# Antibody changes at the surface of Bacteroidota TfoX

The target is competence protein TfoX from Bacteroidota, possibly a single domain of it: MNQLDESGFIALTRMPNIGITLAEHLHEAGIKNPEEFRSIGSEKAFLRIQALMPDACLSQLYALEGAIQGIRWHSLDHGRKEELRFFYNQLNPSSL

The starting antibody Fv, with heavy (HC) and light (LC) chains each numbered sequentially: VH: EVQLVESGGGLVQPGGSLRLSCAASGFTYRRYRDTWVRQAPGKGLEWIGYIFSSGGRTYYASWAKSRSTISRDTSKNTVYLQMGSLRAEDMAVYYCAREVAPGSNDTFAWGQGTTVTVSS VL: AIRMTQSPSSFSASTGDRVTITCQASESFYSLLSWYQQKPGKAPKLLIYYDDNLASGVPSRFSGSGSGTDFTLTISSLQPEDFATYYCAQDIFYRQPQIVFGGGTKVEIK

Structure prediction before any mutation:
Amino acid sequence: MNQLDESGFIALTRMPNIGITLAEHLHEAGIKNPEEFRSIGSEKAFLRIQALMPDACLSQLYALEGAIQGIRWHSLDHGRKEELRFFYNQLNPSSL
Amino acid sequence: EVQLVESGGGLVQPGGSLRLSCAASGFTYRRYRDTWVRQAPGKGLEWIGYIFSSGGRTYYASWAKSRSTISRDTSKNTVYLQMGSLRAEDMAVYYCAREVAPGSNDTFAWGQGTTVTVSS
Amino acid sequence: AIRMTQSPSSFSASTGDRVTITCQASESFYSLLSWYQQKPGKAPKLLIYYDDNLASGVPSRFSGSGSGTDFTLTISSLQPEDFATYYCAQDIFYRQPQIVFGGGTKVEIK
């Protein structure tokens, strides 16, 4: 990991809701810093993560969105949570 | 450098089975998805199924589901395709591919393929 | 069944030409689209991943674009090594996870 990737990774871990594990998932998904992450958005970022990690869960999607908004994910607006839940339920047929 | 090497192809009889191997080397990341794809002579690419490194979950094309098994031996870094009830239309070059994290220095990798011929 | 319609199926072009290849999905999906190049007797090679990201080591004359159901691969100035067959592949996570390839586009020397 080069110095630019290292500083981008560290910057990701300083966002709300983003610990080392979720920052690793973002990096593995080709999202190397907060600027790229905000540009891609929570839903597309989650989709990329799920491409390598089929067990990615709804709370991680909420964490991603909260990070972009600069808030704890528990503070997400109810309407936004419902949109994200609908998106998540369309993706996750693993109960089949 | 990353490498995938398929093996196990050859001549099989109709109604028989195949067991193909895909040996991986040079990969440094533990999260990846291994995919089997085939290509009949003069035809396009056809997805068979894939297996995730995380949890070993597998998914198959609807046509392959009833007669195919994809499995992994992590100690040998090898993924397998077993397919039964072979027919003439199963004659193809079989490829494995590994999708690794594109945000790393690694890339998607494809093997060179192994040929399965189904005789009458 | 989910289908990817790739067009054209083949065409002739000259070195220096701008080449455009399209893939159309039968439905709009939560999916990630890739483009591959394949030369005779060789394995496919990744060109574009996640709709519009250039793969490592791929020349900048290749680009991907599109959203929803319509996706395009563009080669801005065709080179001699670009005569090959091109495939799109949609990595679908909706309902039943699967990968669906387009039928391929053969780019031939005029």

All structures and binding outcomes here are computational predictions, not assay results.

## Round 1: LC S31T

LC S31T leaves predicted binding essentially unchanged. The CDR-L1 serine only grazes target L47, while threonine makes a backbone hydrogen bond to target K44. This similar small, neutral residue is tolerated, but the starting design remains the template.

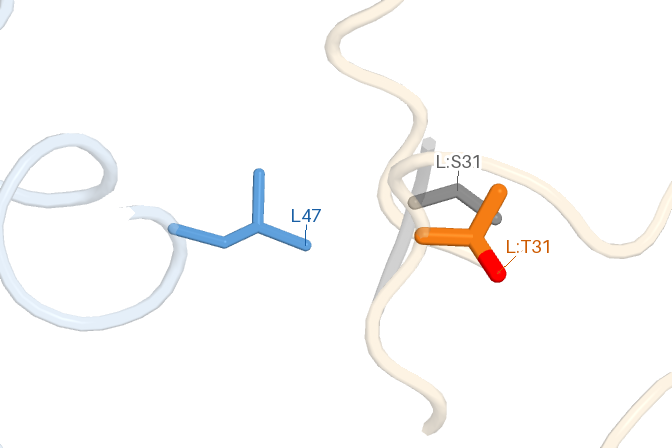
LC S31T beside target L47, with the old side chain gray, the new one orange and target residues blue. Here and below, any dashes link polar atoms that lie close in one sampled model; the text follows the consensus of the predictions, so the two can differ.

## Round 2: LC F93V

With LC F93V, predicted binding is weaker. Both side chains at this CDR-L3 position rest on helical target residues L47 and A51, but valine probably covers them less fully. Elsewhere, HC R31 gains a salt bridge to target E24, and LC Y94 shifts from target Q90 to L91. Phenylalanine stays.

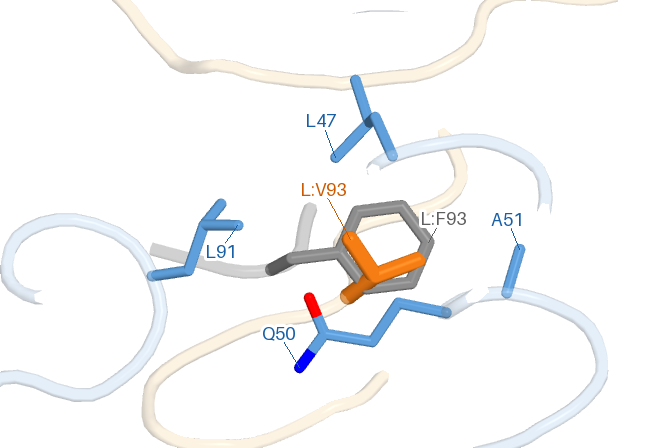
LC F93V with target L47, Q50, A51 and L91.

## Round 3: HC G103L

HC G103L reduces predicted binding. The CDR-H3 glycine lightly brushes target H27, E28, G30 and K32, and the leucine variant has no reliable placement. The loop may need glycine's small size or backbone freedom, so it is kept.

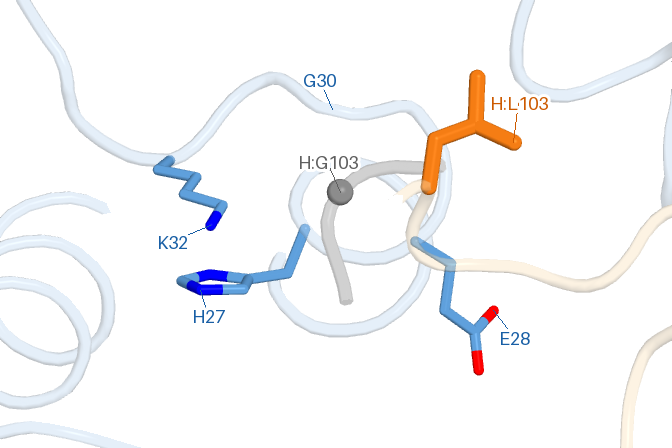
HC G103L, laid onto the earlier design's pose, near target H27, E28, G30 and K32.

## Round 4: LC Y30W

Predicted binding is about the same after LC Y30W. The CDR-L1 tyrosine lies against target F87, Q90 and L91. Tryptophan keeps F87 and L91 and trades Q90 for L47, while HC R30 gains a salt bridge to target E24. Either ring seems to suit this largely hydrophobic patch, and the template keeps tyrosine.

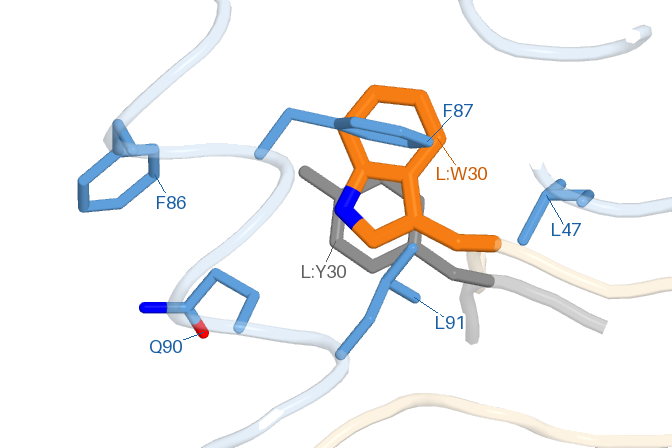
LC Y30W among target L47, F86, F87, Q90 and L91.

## Round 5: LC Y30T

LC Y30T weakens predicted binding and is dropped. The antibody's position becomes uncertain without the ring that covers target F87, Q90 and L91. Since tryptophan is tolerated, threonine probably offers too little surface.

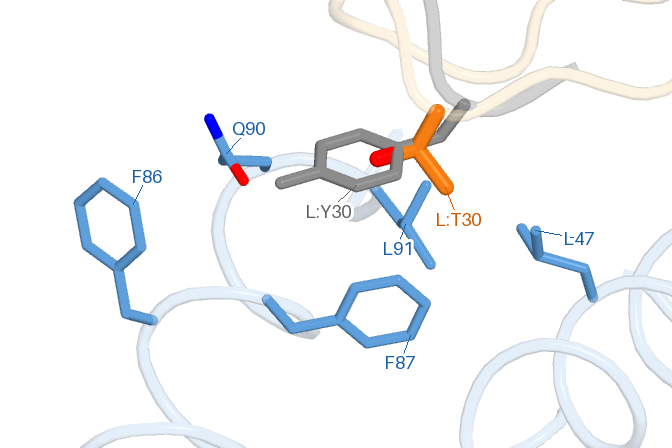
LC Y30T with target L47, F86, F87, Q90 and L91.

## Round 6: LC S31D

Predicted binding falls sharply with LC S31D, so serine stays. The original contact with target L47 is faint, yet the variant yields no dependable pose. Unlike serine or threonine, aspartate brings a charge, which may be costly beside that leucine.

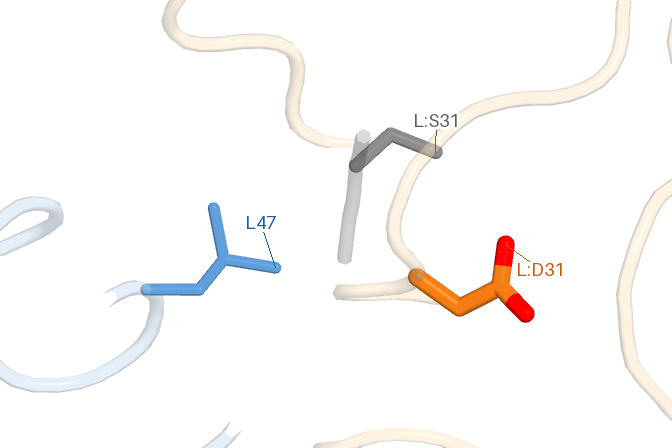
LC S31D next to target L47.

## Round 7: LC F93T

LC F93T makes predicted binding much weaker and is set aside. The ring on target L47 and A51 is gone, and no clear binding arrangement emerges. Threonine is shaped like valine but fares worse, suggesting that hydrophobicity matters here as well as size.

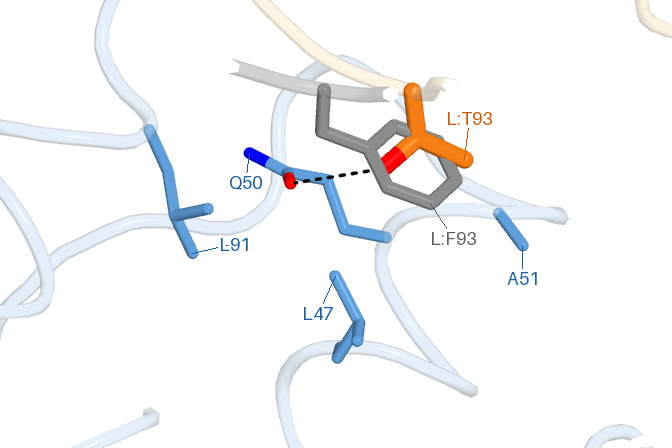
LC F93T with target L47, Q50, A51 and L91.

## Round 8: LC S31G + F93Q

Together, LC S31G + F93Q reduce predicted binding, and neither is kept. The serine near target L47 and the ring on L47 and A51 are both replaced, leaving the pose unresolved. Polar glutamine plausibly suits that patch poorly, but its effect cannot be separated from glycine's.

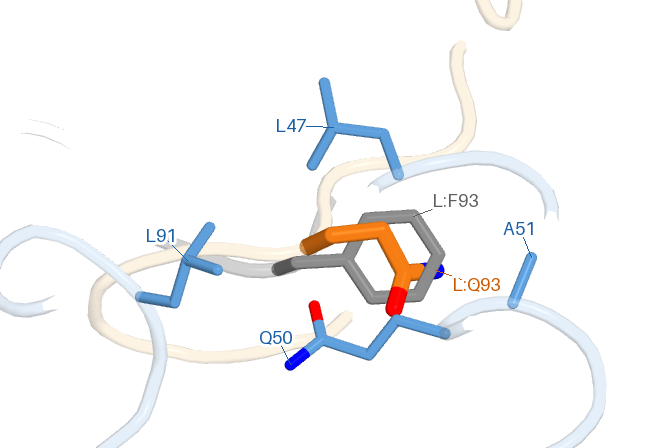
LC F93Q with target L47, Q50, A51 and L91.

## Round 9: LC Y94P

For LC Y94P, predicted binding is weaker. The CDR-L3 tyrosine leans on target Q90, whereas proline meets Q50 and L91. LC R95 gains a main-chain hydrogen bond with target L91, but LC F93 leaves target L47 and A51 for P54. Proline's rigid backbone may reshape the loop and displace that useful ring. Tyrosine is retained.

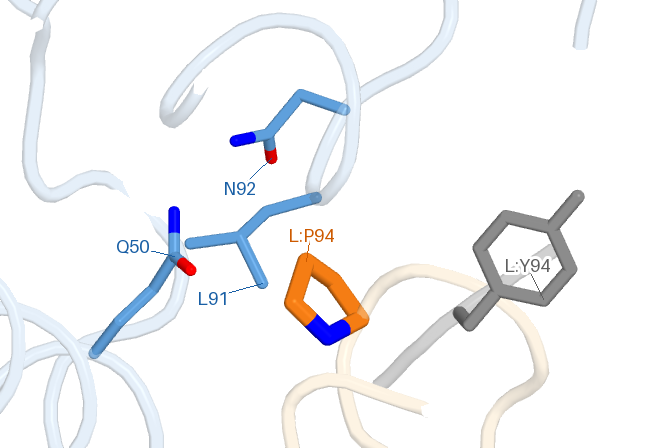
LC Y94P near target Q50, L91 and N92, with the old binder laid onto the new pose.

## Round 10: LC Y50Q

LC Y50Q greatly reduces predicted binding and is not adopted. The CDR-L2 tyrosine lies against target R48, and an aromatic face is a good partner for arginine. With glutamine as the sole change, the complex cannot be placed with confidence, perhaps for lack of that support.

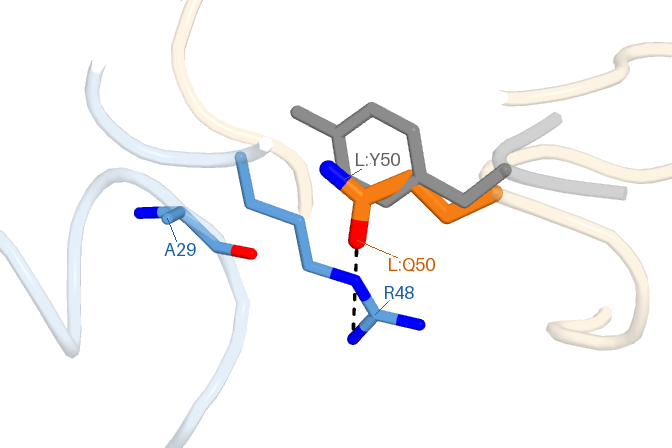
LC Y50Q with target A29 and R48.

## Round 11: LC Y50Q + P97W

The pair LC Y50Q + P97W leaves predicted binding roughly unchanged. Here LC Q50 both touches and hydrogen-bonds to target R48. In CDR-L3, proline's contact with target P93 gives way to tryptophan lying on Q50 and P54 and hydrogen-bonding to the L91 backbone. HC P102 also reaches target G30.

Comparison with round 10 shows that P97W offsets the cost of Y50Q, probably by adding another anchor. Its effect alone is untested, and the template stays as it is.

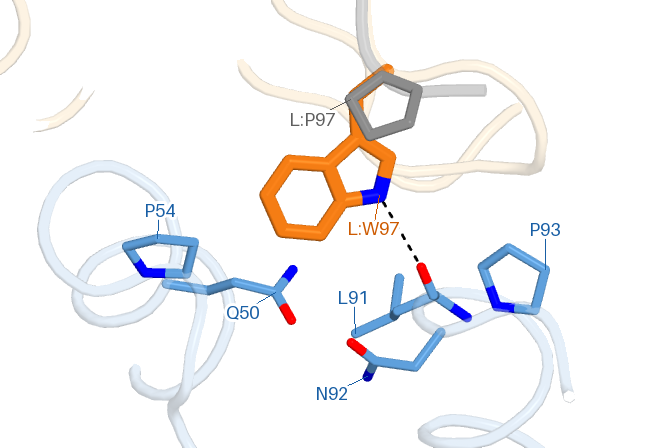
LC P97W among target Q50, P54, L91, N92 and P93.

## Round 12: HC T58I + S104L

Predicted binding improves with HC T58I + S104L, and the pair enters the template. Position 58, in CDR-H2, has no lasting target contact before or after. In CDR-H3, serine 104 has none either, but leucine settles against target E28, whose side-chain carbons offer some nonpolar surface. That contact may explain the gain, though neither change is tested separately.

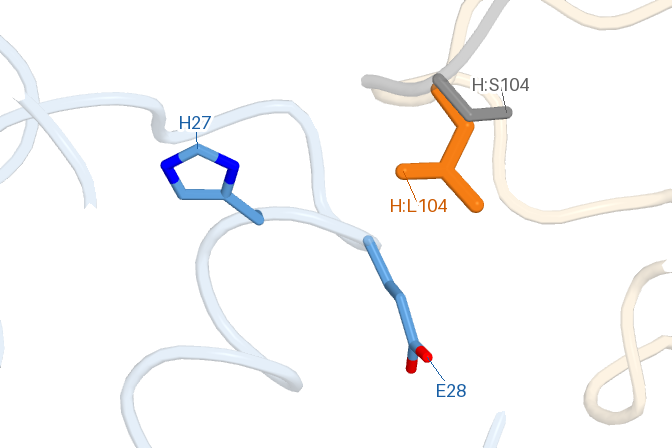
HC S104L beside target H27 and E28.

## Round 13: HC R33L

HC R33L gives weaker predicted binding, so arginine remains. Both residues at this CDR-H1 position only skim target A51, and the contacts do not explain the loss.

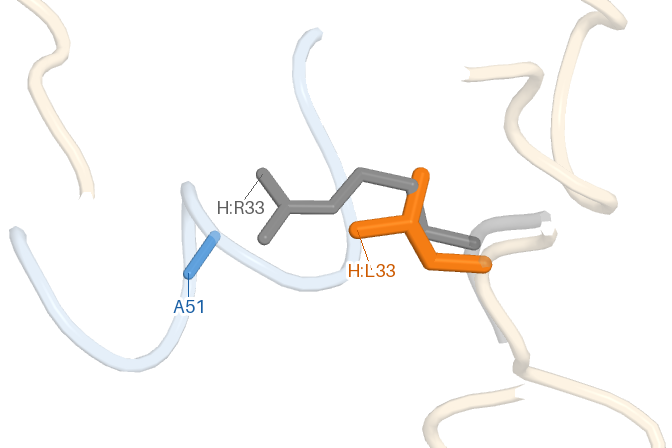
HC R33L near target A51.

## Round 14: HC P102R + LC Y50Q

Predicted binding is far weaker with HC P102R + LC Y50Q, and both are discarded. In the template, the CDR-H3 proline grazes target E28 and L52, and the tyrosine rests on target A29 and R48. The variant has no trustworthy pose. Y50Q alone is already very costly in round 10, so little can be inferred about P102R.

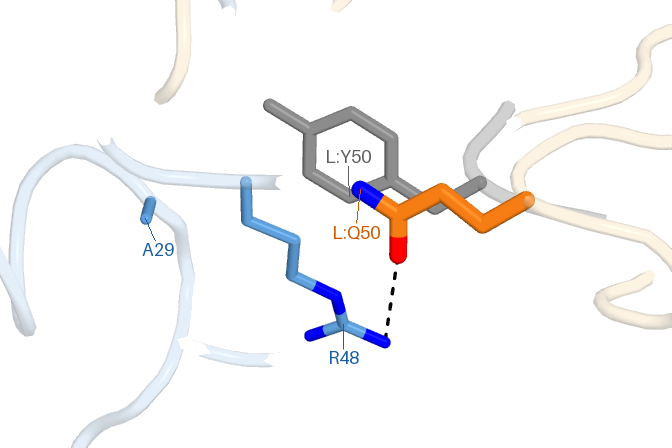
LC Y50Q with target A29 and R48.

## Round 15: LC D91L

LC D91L strengthens predicted binding and joins the template. The CDR-L3 aspartate has no consistent target contact, while leucine sits against target A51. HC R33 also gains a hydrogen bond to the A51 backbone, and LC F93 adds contact with target Q50. Replacing a charge with a hydrophobic side chain probably lets the antibody fit more closely around this small alanine.

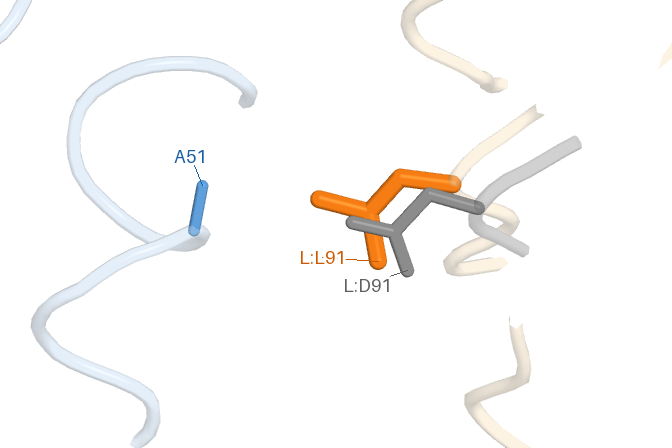
LC D91L beside target A51.

## Round 16: LC F29R

With LC F29R, predicted binding is improved, and the change is carried forward. The CDR-L1 phenylalanine makes no steady contact, but arginine forms a salt bridge with target E43 and lies against F87. Its length and charge appear to suit these neighboring acidic and aromatic residues. LC S28 also gains a backbone hydrogen bond to target K44, and LC R95 a hydrogen bond to target Q90.

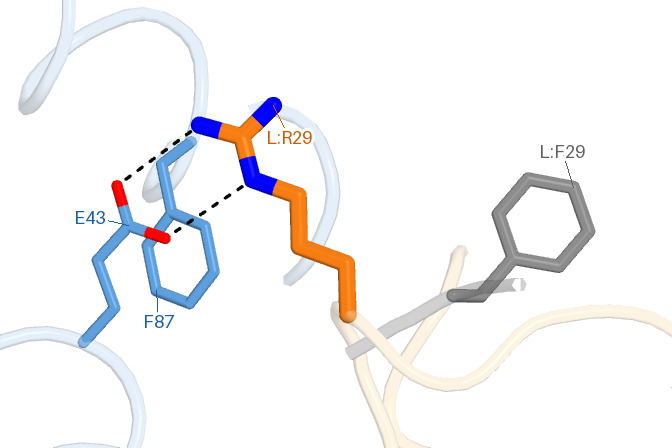
LC F29R with target E43 and F87, the old binder laid onto the new pose.

## What this target favors in a binder

The best design carries HC T58I + S104L and LC F29R + D91L. Its modelled interface is confident, and its predicted binding is far stronger than the starting antibody's.

Its sequences are: VH: EVQLVESGGGLVQPGGSLRLSCAASGFTYRRYRDTWVRQAPGKGLEWIGYIFSSGGRIYYASWAKSRSTISRDTSKNTVYLQMGSLRAEDMAVYYCAREVAPGLNDTFAWGQGTTVTVSS VL: AIRMTQSPSSFSASTGDRVTITCQASESRYSLLSWYQQKPGKAPKLLIYYDDNLASGVPSRFSGSGSGTDFTLTISSLQPEDFATYYCAQLIFYRQPQIVFGGGTKVEIK

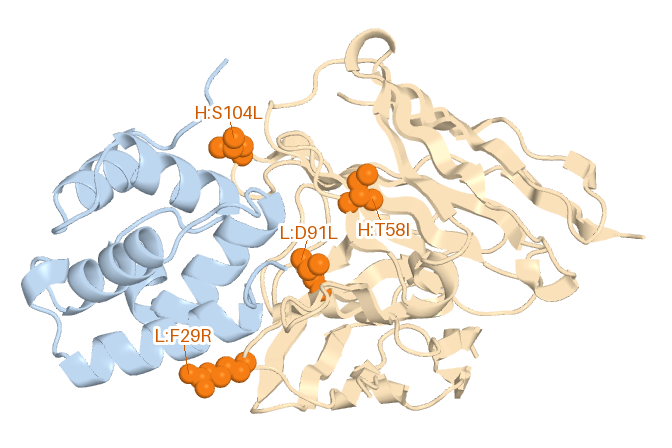
The whole final complex, with the target pale blue, the binder pale orange and side chains that differ from the start as orange spheres.

The predictions favor hydrophobic cover for the target's helices: LC F93 on target L47 and A51, LC L91 on A51, and a large aromatic at LC 30 on target F87 and L91. Target R48 is best served by LC Y50, with glutamine tolerated only alongside LC P97W.

Arginines supply complementary charge. LC R29 pairs with target E43, while HC R30, R31 and R57, never varied, meet target E24, E28 and D55. HC R33 hydrogen-bonds to the target A51 backbone. Near target E28, the models favor keeping HC G103, with HC L104 introduced together with I58.

The predictions argue against small or polar replacements for LC Y30 and F93, aspartate at LC 31 or 91, proline at LC 94, and leucine at HC 33 or 103.